Researcher: This target surface mixes greasy, aromatic strand residues with loops carrying both acids and bases. A binder has to bury the first without leaving the charges of the second unanswered. The target is an SPOR domain-containing protein from Candidatus Woesearchaeota, and the binder is an antibody Fv, with a heavy chain (HC) and a light chain (LC). Residues are counted straight along each chain as shown.

Target: MTGLEKIVKGEFFIRFDEGMLKEEQARELLESAGIEIIYHYITGVYQVKVPEKDYDSAFSKLEEMKEKKYIKSIEPVYRTNAF

Starting design, HC then LC: VH: QVQLVQSGAEVKKPGSSVKVSCKASGYTISRSAMHWVRQAPGQGLEWIGYIIPEYRYDEYNQKFKDKATITADESTNTAYMELSSLRSEDTAVYYCARERYGYDYWGQGTLVTVSS VL: DIQMTQSPSTLSASVGDRVTITCSASSSVDKNHWYQQKPGKAPKLLIYTTSNLYSGVPARFSGSGSGTEFTLTISSLQPDDFATYYCHQTDYLSLTFGQGTKVEVK

What do we know about how it sits?

Modeller: Little: the modelling settles on no placement of the starting design that I would trust, so I can't say what its residues touch. Everything here, structures and outcomes alike, is computed from modelled interfaces; no experiment stands behind it.

Researcher: Then take D58I in HC CDR-H2 plus D30E in LC CDR-L1. The old contacts are unknown. Would this mutant be a step backward?

Modeller: No, more like standing still: predicted binding is about the same, and the start remains the best design so far. I58 finds no steady partner on the target. LC E30 hydrogen-bonds to the backbone of target E23 and packs against that residue, but two acids now sit close together. That repulsion may offset the new contacts.

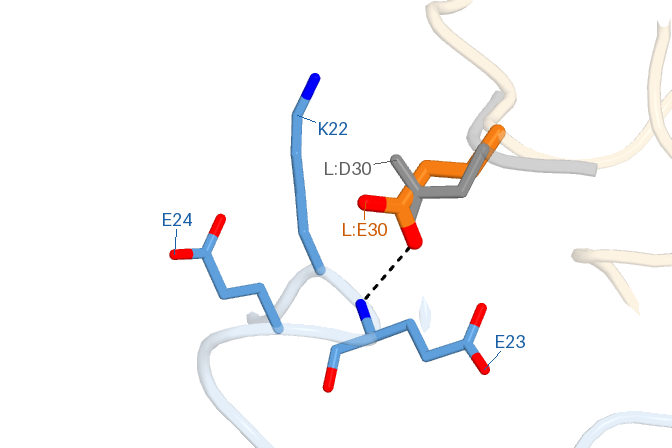
Close-up of LC D30E, with the old side chain gray, the new one orange and target residues K22, E23 and E24 blue. Dashes in these pictures mark polar contacts in a single prediction; the text goes by what most predictions agree on, which may be fewer bonds.

Researcher: Next, HC R56Y in CDR-H2 plus LC S28E in CDR-L1, again with no trusted contacts to lose. Claim: the mutant and the start bind about equally. True or false?

Modeller: True, about equally, as predicted. The start is kept. The mutant's placement is no more trustworthy, so the contacts can't explain why swapping a basic side chain for an aromatic one, alongside a new acid, changes so little.

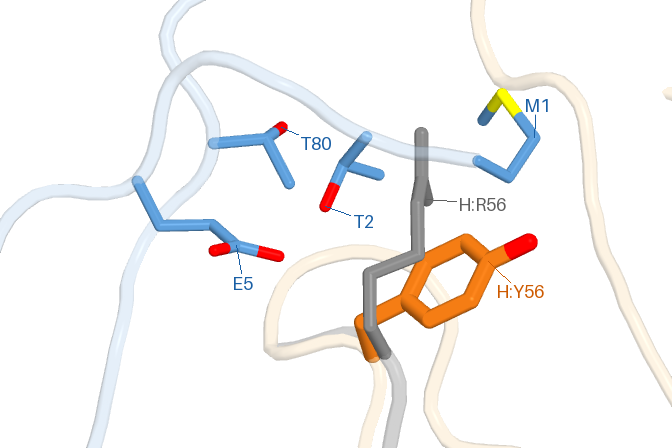
Close-up of HC R56Y, with target residues M1, T2, E5 and T80.

Researcher: What about HC Y50G in CDR-H2 with LC S28G in CDR-L1? We can't see what Y50 or S28 does in the start. Gain or loss, in your view?

Modeller: Seemingly a loss; predicted binding is worse, and the start stands. No reliable contacts appear. Glycine has no side chain to offer, so lost packing from Y50 is a fair guess, but the edits came together.

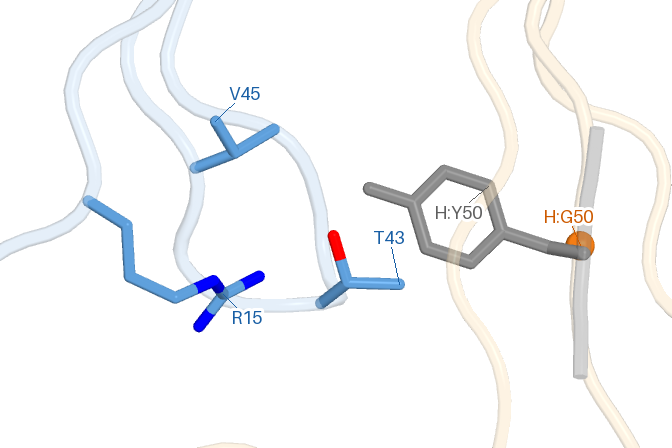
Close-up of HC Y50G, with target residues R15, T43 and V45.

Researcher: Now the third loops: HC E99I in CDR-H3 and LC Y92T in CDR-L3. Neither old residue has a contact we can rely on. Does the pair undermine whatever the start does well?

Modeller: Yes, it seems to: the mutant is predicted to bind worse, so the start is kept. The new placement is uncertain too. One edit removes a negative charge and the other an aromatic ring; either loss could matter, and nothing here separates them.

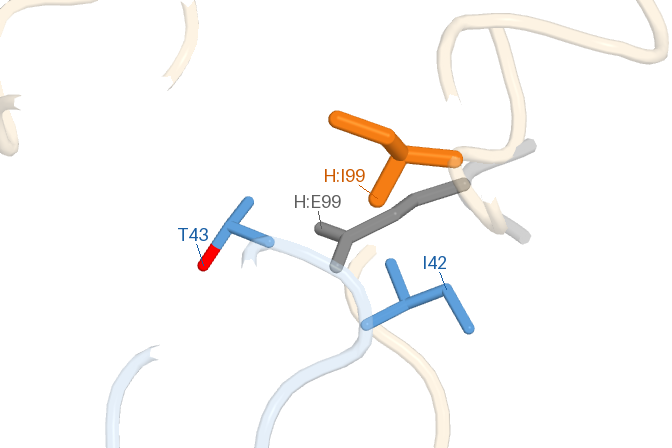
Close-up of HC E99I, the old binder laid onto the new pose, with target residues I42 and T43.

Researcher: Two edits in CDR-H2, then: HC Y55S+Y57E. The tyrosines' roles in the start are unclear. A step backward?

Modeller: Yes, predicted binding worsens, and the start remains the reference. There are still no trusted contacts. The mutant gives up two aromatic rings and gains an acid. Losing the ring at 57 is one plausible cause, though 55 changed as well.

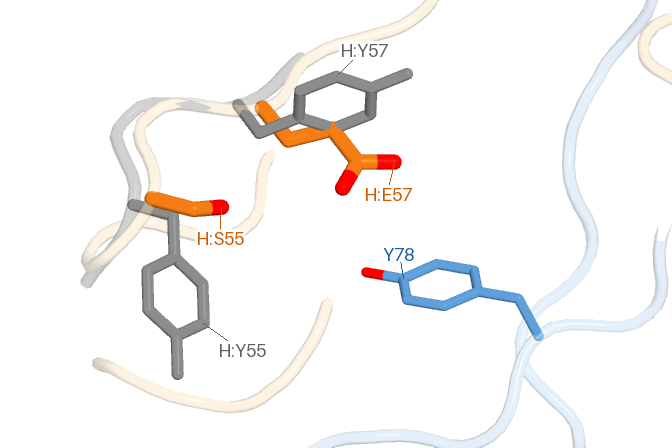
Close-up of HC Y55S and Y57E, the old binder laid onto the new pose, with target residue Y78.

Researcher: Over to CDR-L3, with LC T90W+L95N. The start doesn't show what T90 or L95 touches. Claim: it matches the start. True or false?

Modeller: False; the mutant is predicted to bind worse and is dropped. The placement stays unclear. A bulky ring arrives at 90 while a greasy side chain turns polar at 95, so crowding or lost packing could be to blame.

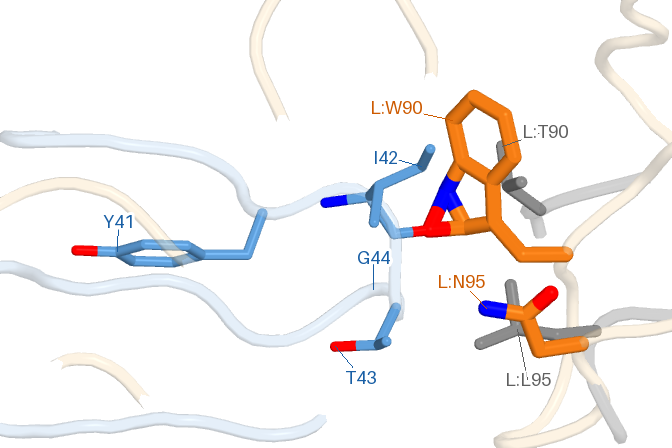
Close-up of LC T90W and L95N, with target residues Y41, I42, T43 and G44.

Researcher: HC G102K in CDR-H3 plus LC K31L in CDR-L1 adds one lysine and removes another. Old contacts are unknown. Gain or loss?

Modeller: A loss, by the prediction, so the start stays. No trustworthy contacts emerge. The total charge is unchanged but its location is not, and the loss of K31's positive charge near an acidic patch may hurt.

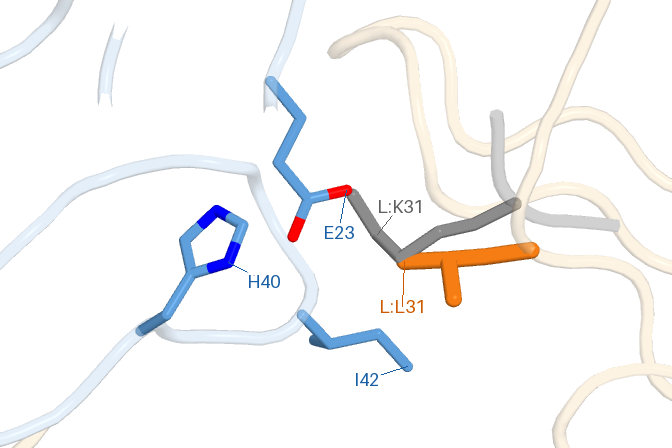
Close-up of LC K31L, with target residues E23, H40 and I42.

Researcher: Back to the same CDR-H2 tyrosines, still without trusted contacts: HC Y55D+Y57V. Does this undermine the start?

Modeller: Yes, predicted binding is worse again, and the start is retained. The placement is no clearer. Valine is greasy but not aromatic, so a need for a ring at 57 would fit both this pair and the last one. Position 55 changed both times, so that remains a guess.

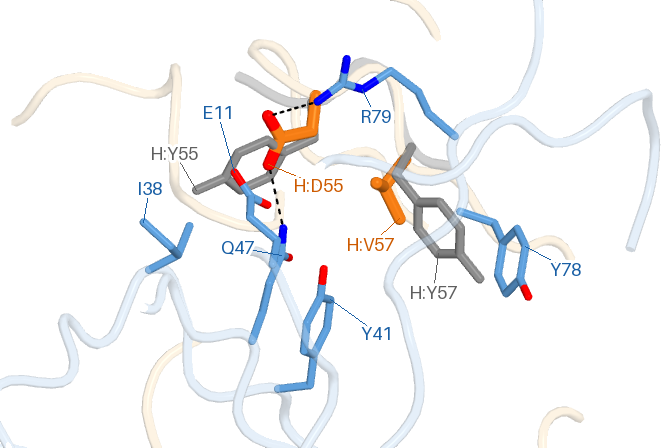
Close-up of HC Y55D and Y57V, the old binder laid onto the new pose, with target residues E11, I38, Y41, Q47, Y78 and R79.

Researcher: HC R56N in CDR-H2 and LC D91S in CDR-L3 swap two charged residues for small polar ones. Their old contacts are unknown. A step backward?

Modeller: No, a large step forward in predicted binding. Both edits are carried forward in the new best design so far, and its placement is now one to trust. HC N56 hydrogen-bonds to target E5 and packs against T80; LC S91 only grazes E18. Asparagine's polarity suits E5, but that small contact hardly explains so large a gain, and the credit can't be divided.

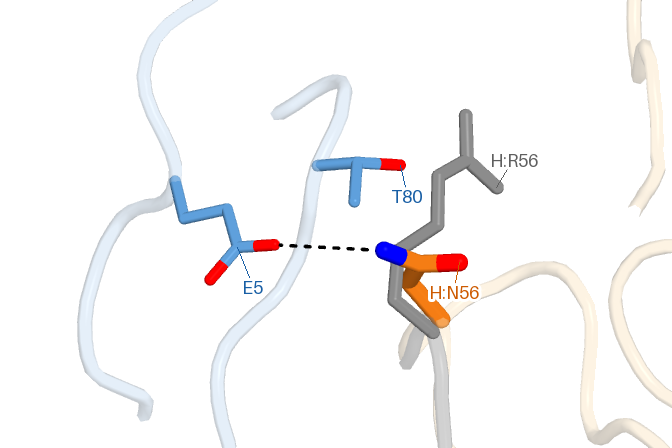
Close-up of HC R56N, with target residues E5 and T80.

Researcher: Now we can name contacts. In CDR-H3, HC Y101 just brushes I42. In CDR-L3, LC L93 packs on R15 and its backbone hydrogen-bonds to E18. Claim: Y101R+L93P binds as well as the best design so far. True or false?

Modeller: False; predicted binding is far worse, and the best design stays. R101 makes only slight contact with Y39 and I42, and P93 holds nothing steadily. Losing both L93 contacts probably contributes. Several others shift: HC Y55 leaves R79, while HC E99 gains a hydrogen bond to Y39 that doesn't rescue the mutant.

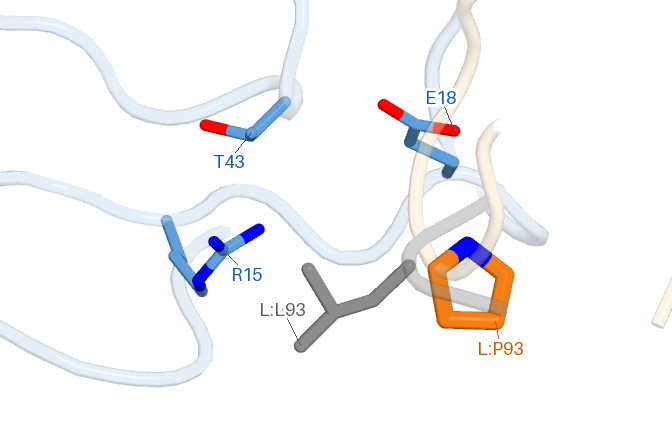
Close-up of LC L93P, with target residues R15, E18 and T43.

Researcher: In CDR-H2, HC I52 packs on F13 and Y41. HC Y55 covers F13, Q47, V77 and R79, and hydrogen-bonds to Q47. If we make I52Y+Y55I, is it a gain or a loss?

Modeller: Seemingly a heavy loss in predicted binding; the mutant is set aside. The trusted placement disappears, so there are no new contacts to report. Tyrosine's extra bulk may not fit where I52 sat, and isoleucine can't replace Y55's hydrogen bond. Which matters more is open.

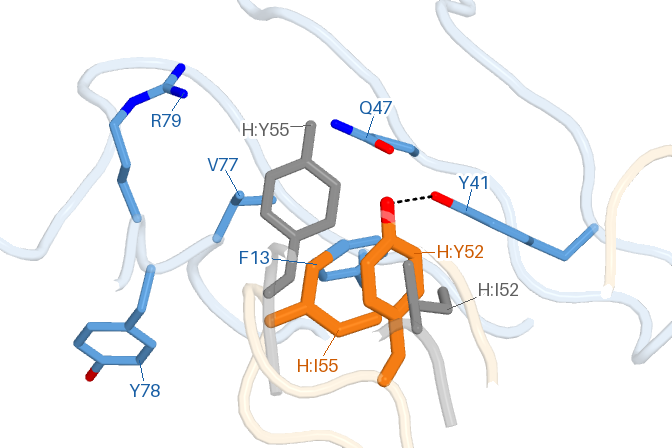
Close-up of HC Y55I and I52Y, with target residues F13, Y41, Q47, V77, Y78 and R79.

Researcher: Two heavy-chain acids next. E59 in CDR-H2 forms a salt bridge with R15. E99 in CDR-H3 packs on Y41 and I42 and hydrogen-bonds to the I42 backbone. Does E59P+E99L undermine the design?

Modeller: Yes, severely: it is predicted to bind far worse, and the best design is unchanged. Again the placement is lost. Neither proline nor leucine can supply the missing charge, so losing the salt bridge, the hydrogen bond or both is the likely reason.

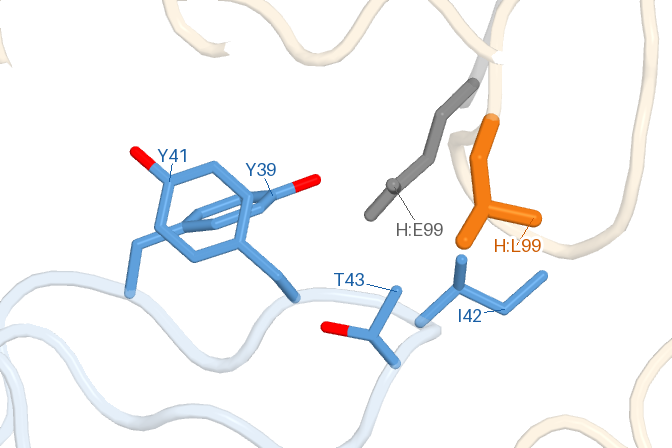
Close-up of HC E99L, the variant laid onto the earlier design's pose, with target residues Y39, Y41, I42 and T43.

Researcher: HC H35 in CDR-H1 lightly touches I42 and T43, while LC K31 in CDR-L1 packs on E23 and forms a salt bridge with it. Would H35Y+K31N be a step backward?

Modeller: Yes, predicted binding worsens, and neither edit is kept. Y35 actually packs more firmly on I42 and T43. N31 still hydrogen-bonds to E23, but being neutral it can't keep the salt bridge, which may outweigh the added packing. LC Y92 also loses a hydrogen bond to K22.

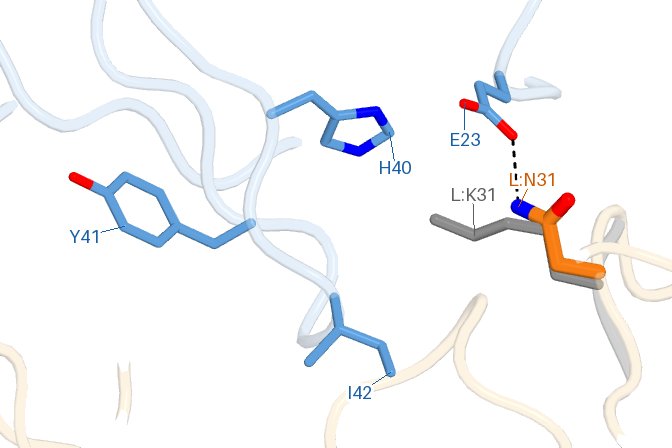
Close-up of LC K31N, with target residues E23, H40, Y41 and I42.

Researcher: HC Y55 still has its broad contact with F13, Q47, V77 and R79, plus the Q47 hydrogen bond. HC G102 in CDR-H3 only skims I42. Claim: Y55N+G102L leaves binding about equal. True or false?

Modeller: False; the mutant is predicted to bind better, a plain gain. Both edits join N56 and S91 in the new best design so far. N55 keeps its packing on F13 and hydrogen-bonds to the Y78 backbone, while L102 packs on I42. Greasy leucine suits that isoleucine, which may help, but the pair shares the credit. Some light-chain contacts are lost, including D30 against E23.

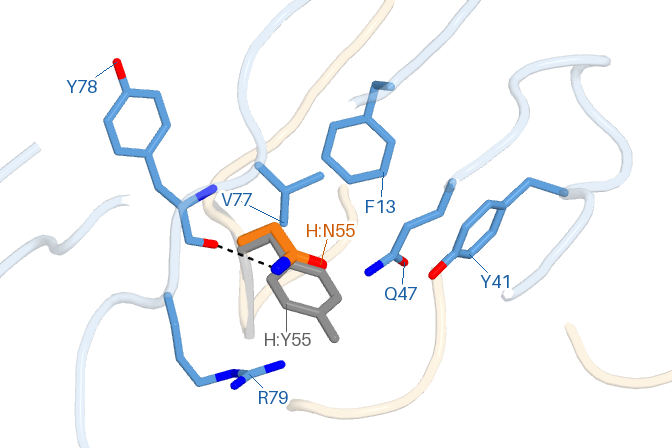
Close-up of HC Y55N, with target residues F13, Y41, Q47, V77, Y78 and R79.

Researcher: HC Y103 in CDR-H3 packs on I42. LC D30 in CDR-L1 packs on K22 and hydrogen-bonds to the E23 backbone. Is Y103L+D30E a gain or a loss?

Modeller: Seemingly neither; the prediction is a wash, and the best design is kept. L103 still packs on I42, and E30 repeats both of D30's contacts. Like replaces like in charge at 30 and in greasy contact at 103, which probably explains the tie.

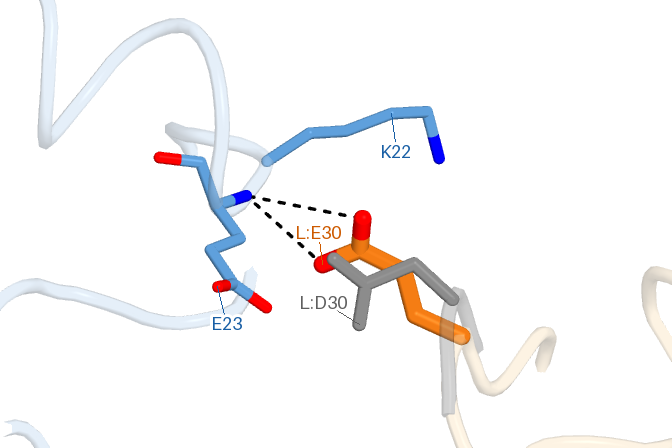
Close-up of LC D30E, with target residues K22 and E23.

Researcher: HC E99 again, with its packing on Y41 and I42 and its hydrogen bond to the I42 backbone. LC T90 in CDR-L3 barely meets I42. Does E99Y+T90M undermine the best design so far?

Modeller: Yes, badly: predicted binding is far worse, and the best design stays. No trusted placement survives. Tyrosine brings a ring but no negative charge, so losing the acid at 99 is the likelier cause, though M90 came along.

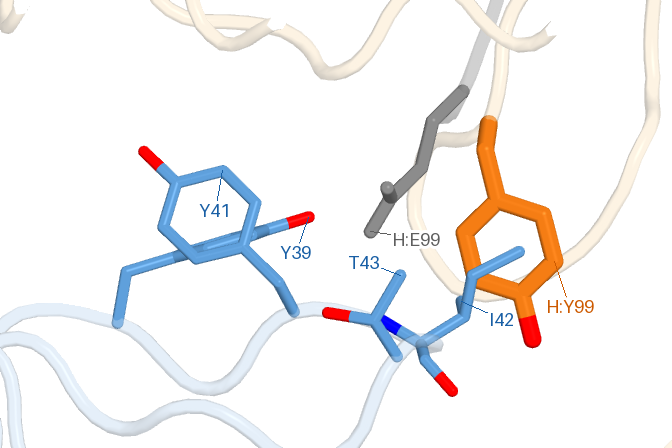
Close-up of HC E99Y, the variant laid onto the earlier design's pose, with target residues Y39, Y41, I42 and T43.

Researcher: HC Y57 in CDR-H2 packs on F13 and V45, and HC Y103 packs on I42. Would Y57F+Y103L be a step backward?

Modeller: No, more like standing still: predicted binding is about equal, so neither edit is adopted. F57 keeps the packing on F13 and V45, and L103 keeps I42. The ring at 57 seems to matter more than its hydroxyl.

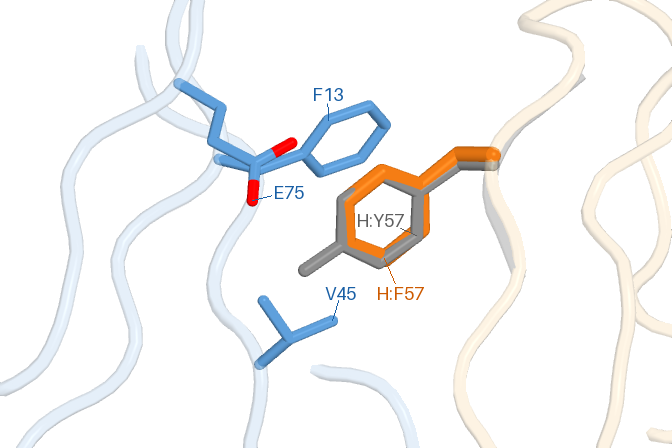
Close-up of HC Y57F, with target residues F13, V45 and E75.

Researcher: Which design finishes as the best?

Modeller: The one carrying HC R56N, Y55N and G102L with LC D91S. It is predicted to bind far better than the start, though whether it really binds is unknown.

Final design, HC then LC: VH: QVQLVQSGAEVKKPGSSVKVSCKASGYTISRSAMHWVRQAPGQGLEWIGYIIPENNYDEYNQKFKDKATITADESTNTAYMELSSLRSEDTAVYYCARERYLYDYWGQGTLVTVSS VL: DIQMTQSPSTLSASVGDRVTITCSASSSVDKNHWYQQKPGKAPKLLIYTTSNLYSGVPARFSGSGSGTEFTLTISSLQPDDFATYYCHQTSYLSLTFGQGTKVEVK

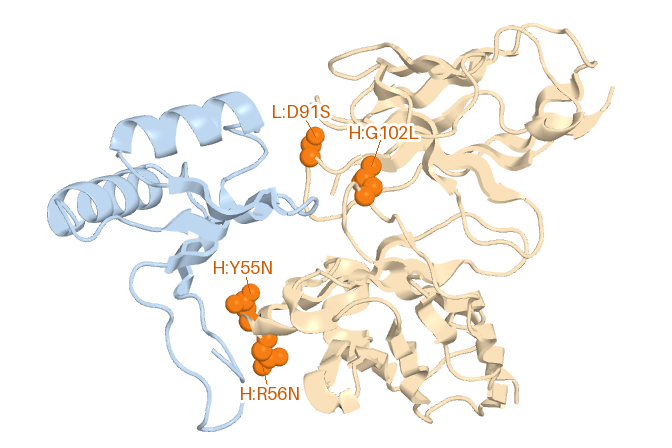
The whole final complex, target pale blue and binder pale orange, with side chains that differ from the start as orange spheres.

Researcher: So what does this target want from a binder?

Modeller: The predictions favor a greasy core ringed by matched charges. In the core, HC I52 and an aromatic residue at HC 57 cover F13, with I52 also reaching Y41 and Y57 reaching V45. HC L102 and a greasy residue at 103, tyrosine or leucine, cover I42. LC L93 packs on R15 and T43.

Researcher: And the charges?

Modeller: Keep an acid at HC 99: isoleucine, leucine and tyrosine there all came with losses, though always beside a second edit. HC E59 answers R15, and HC E54, never varied, answers R79. On LC, K31 pairs with E23; leucine and asparagine there both accompanied losses. Either acid serves at LC 30.

Researcher: Where does a small polar residue belong?

Modeller: Asparagine at HC 55 and 56 is favored, reaching the Y78 backbone and E5, but each arrived with a partner edit. Serine or aspartate at 55 came with losses, so polarity alone isn't enough. I'd avoid stripping the ring from HC 57, removing the acids at HC 59 and 99, or putting proline at LC 93. Those warnings rest on paired edits, so single changes would be the way to test them.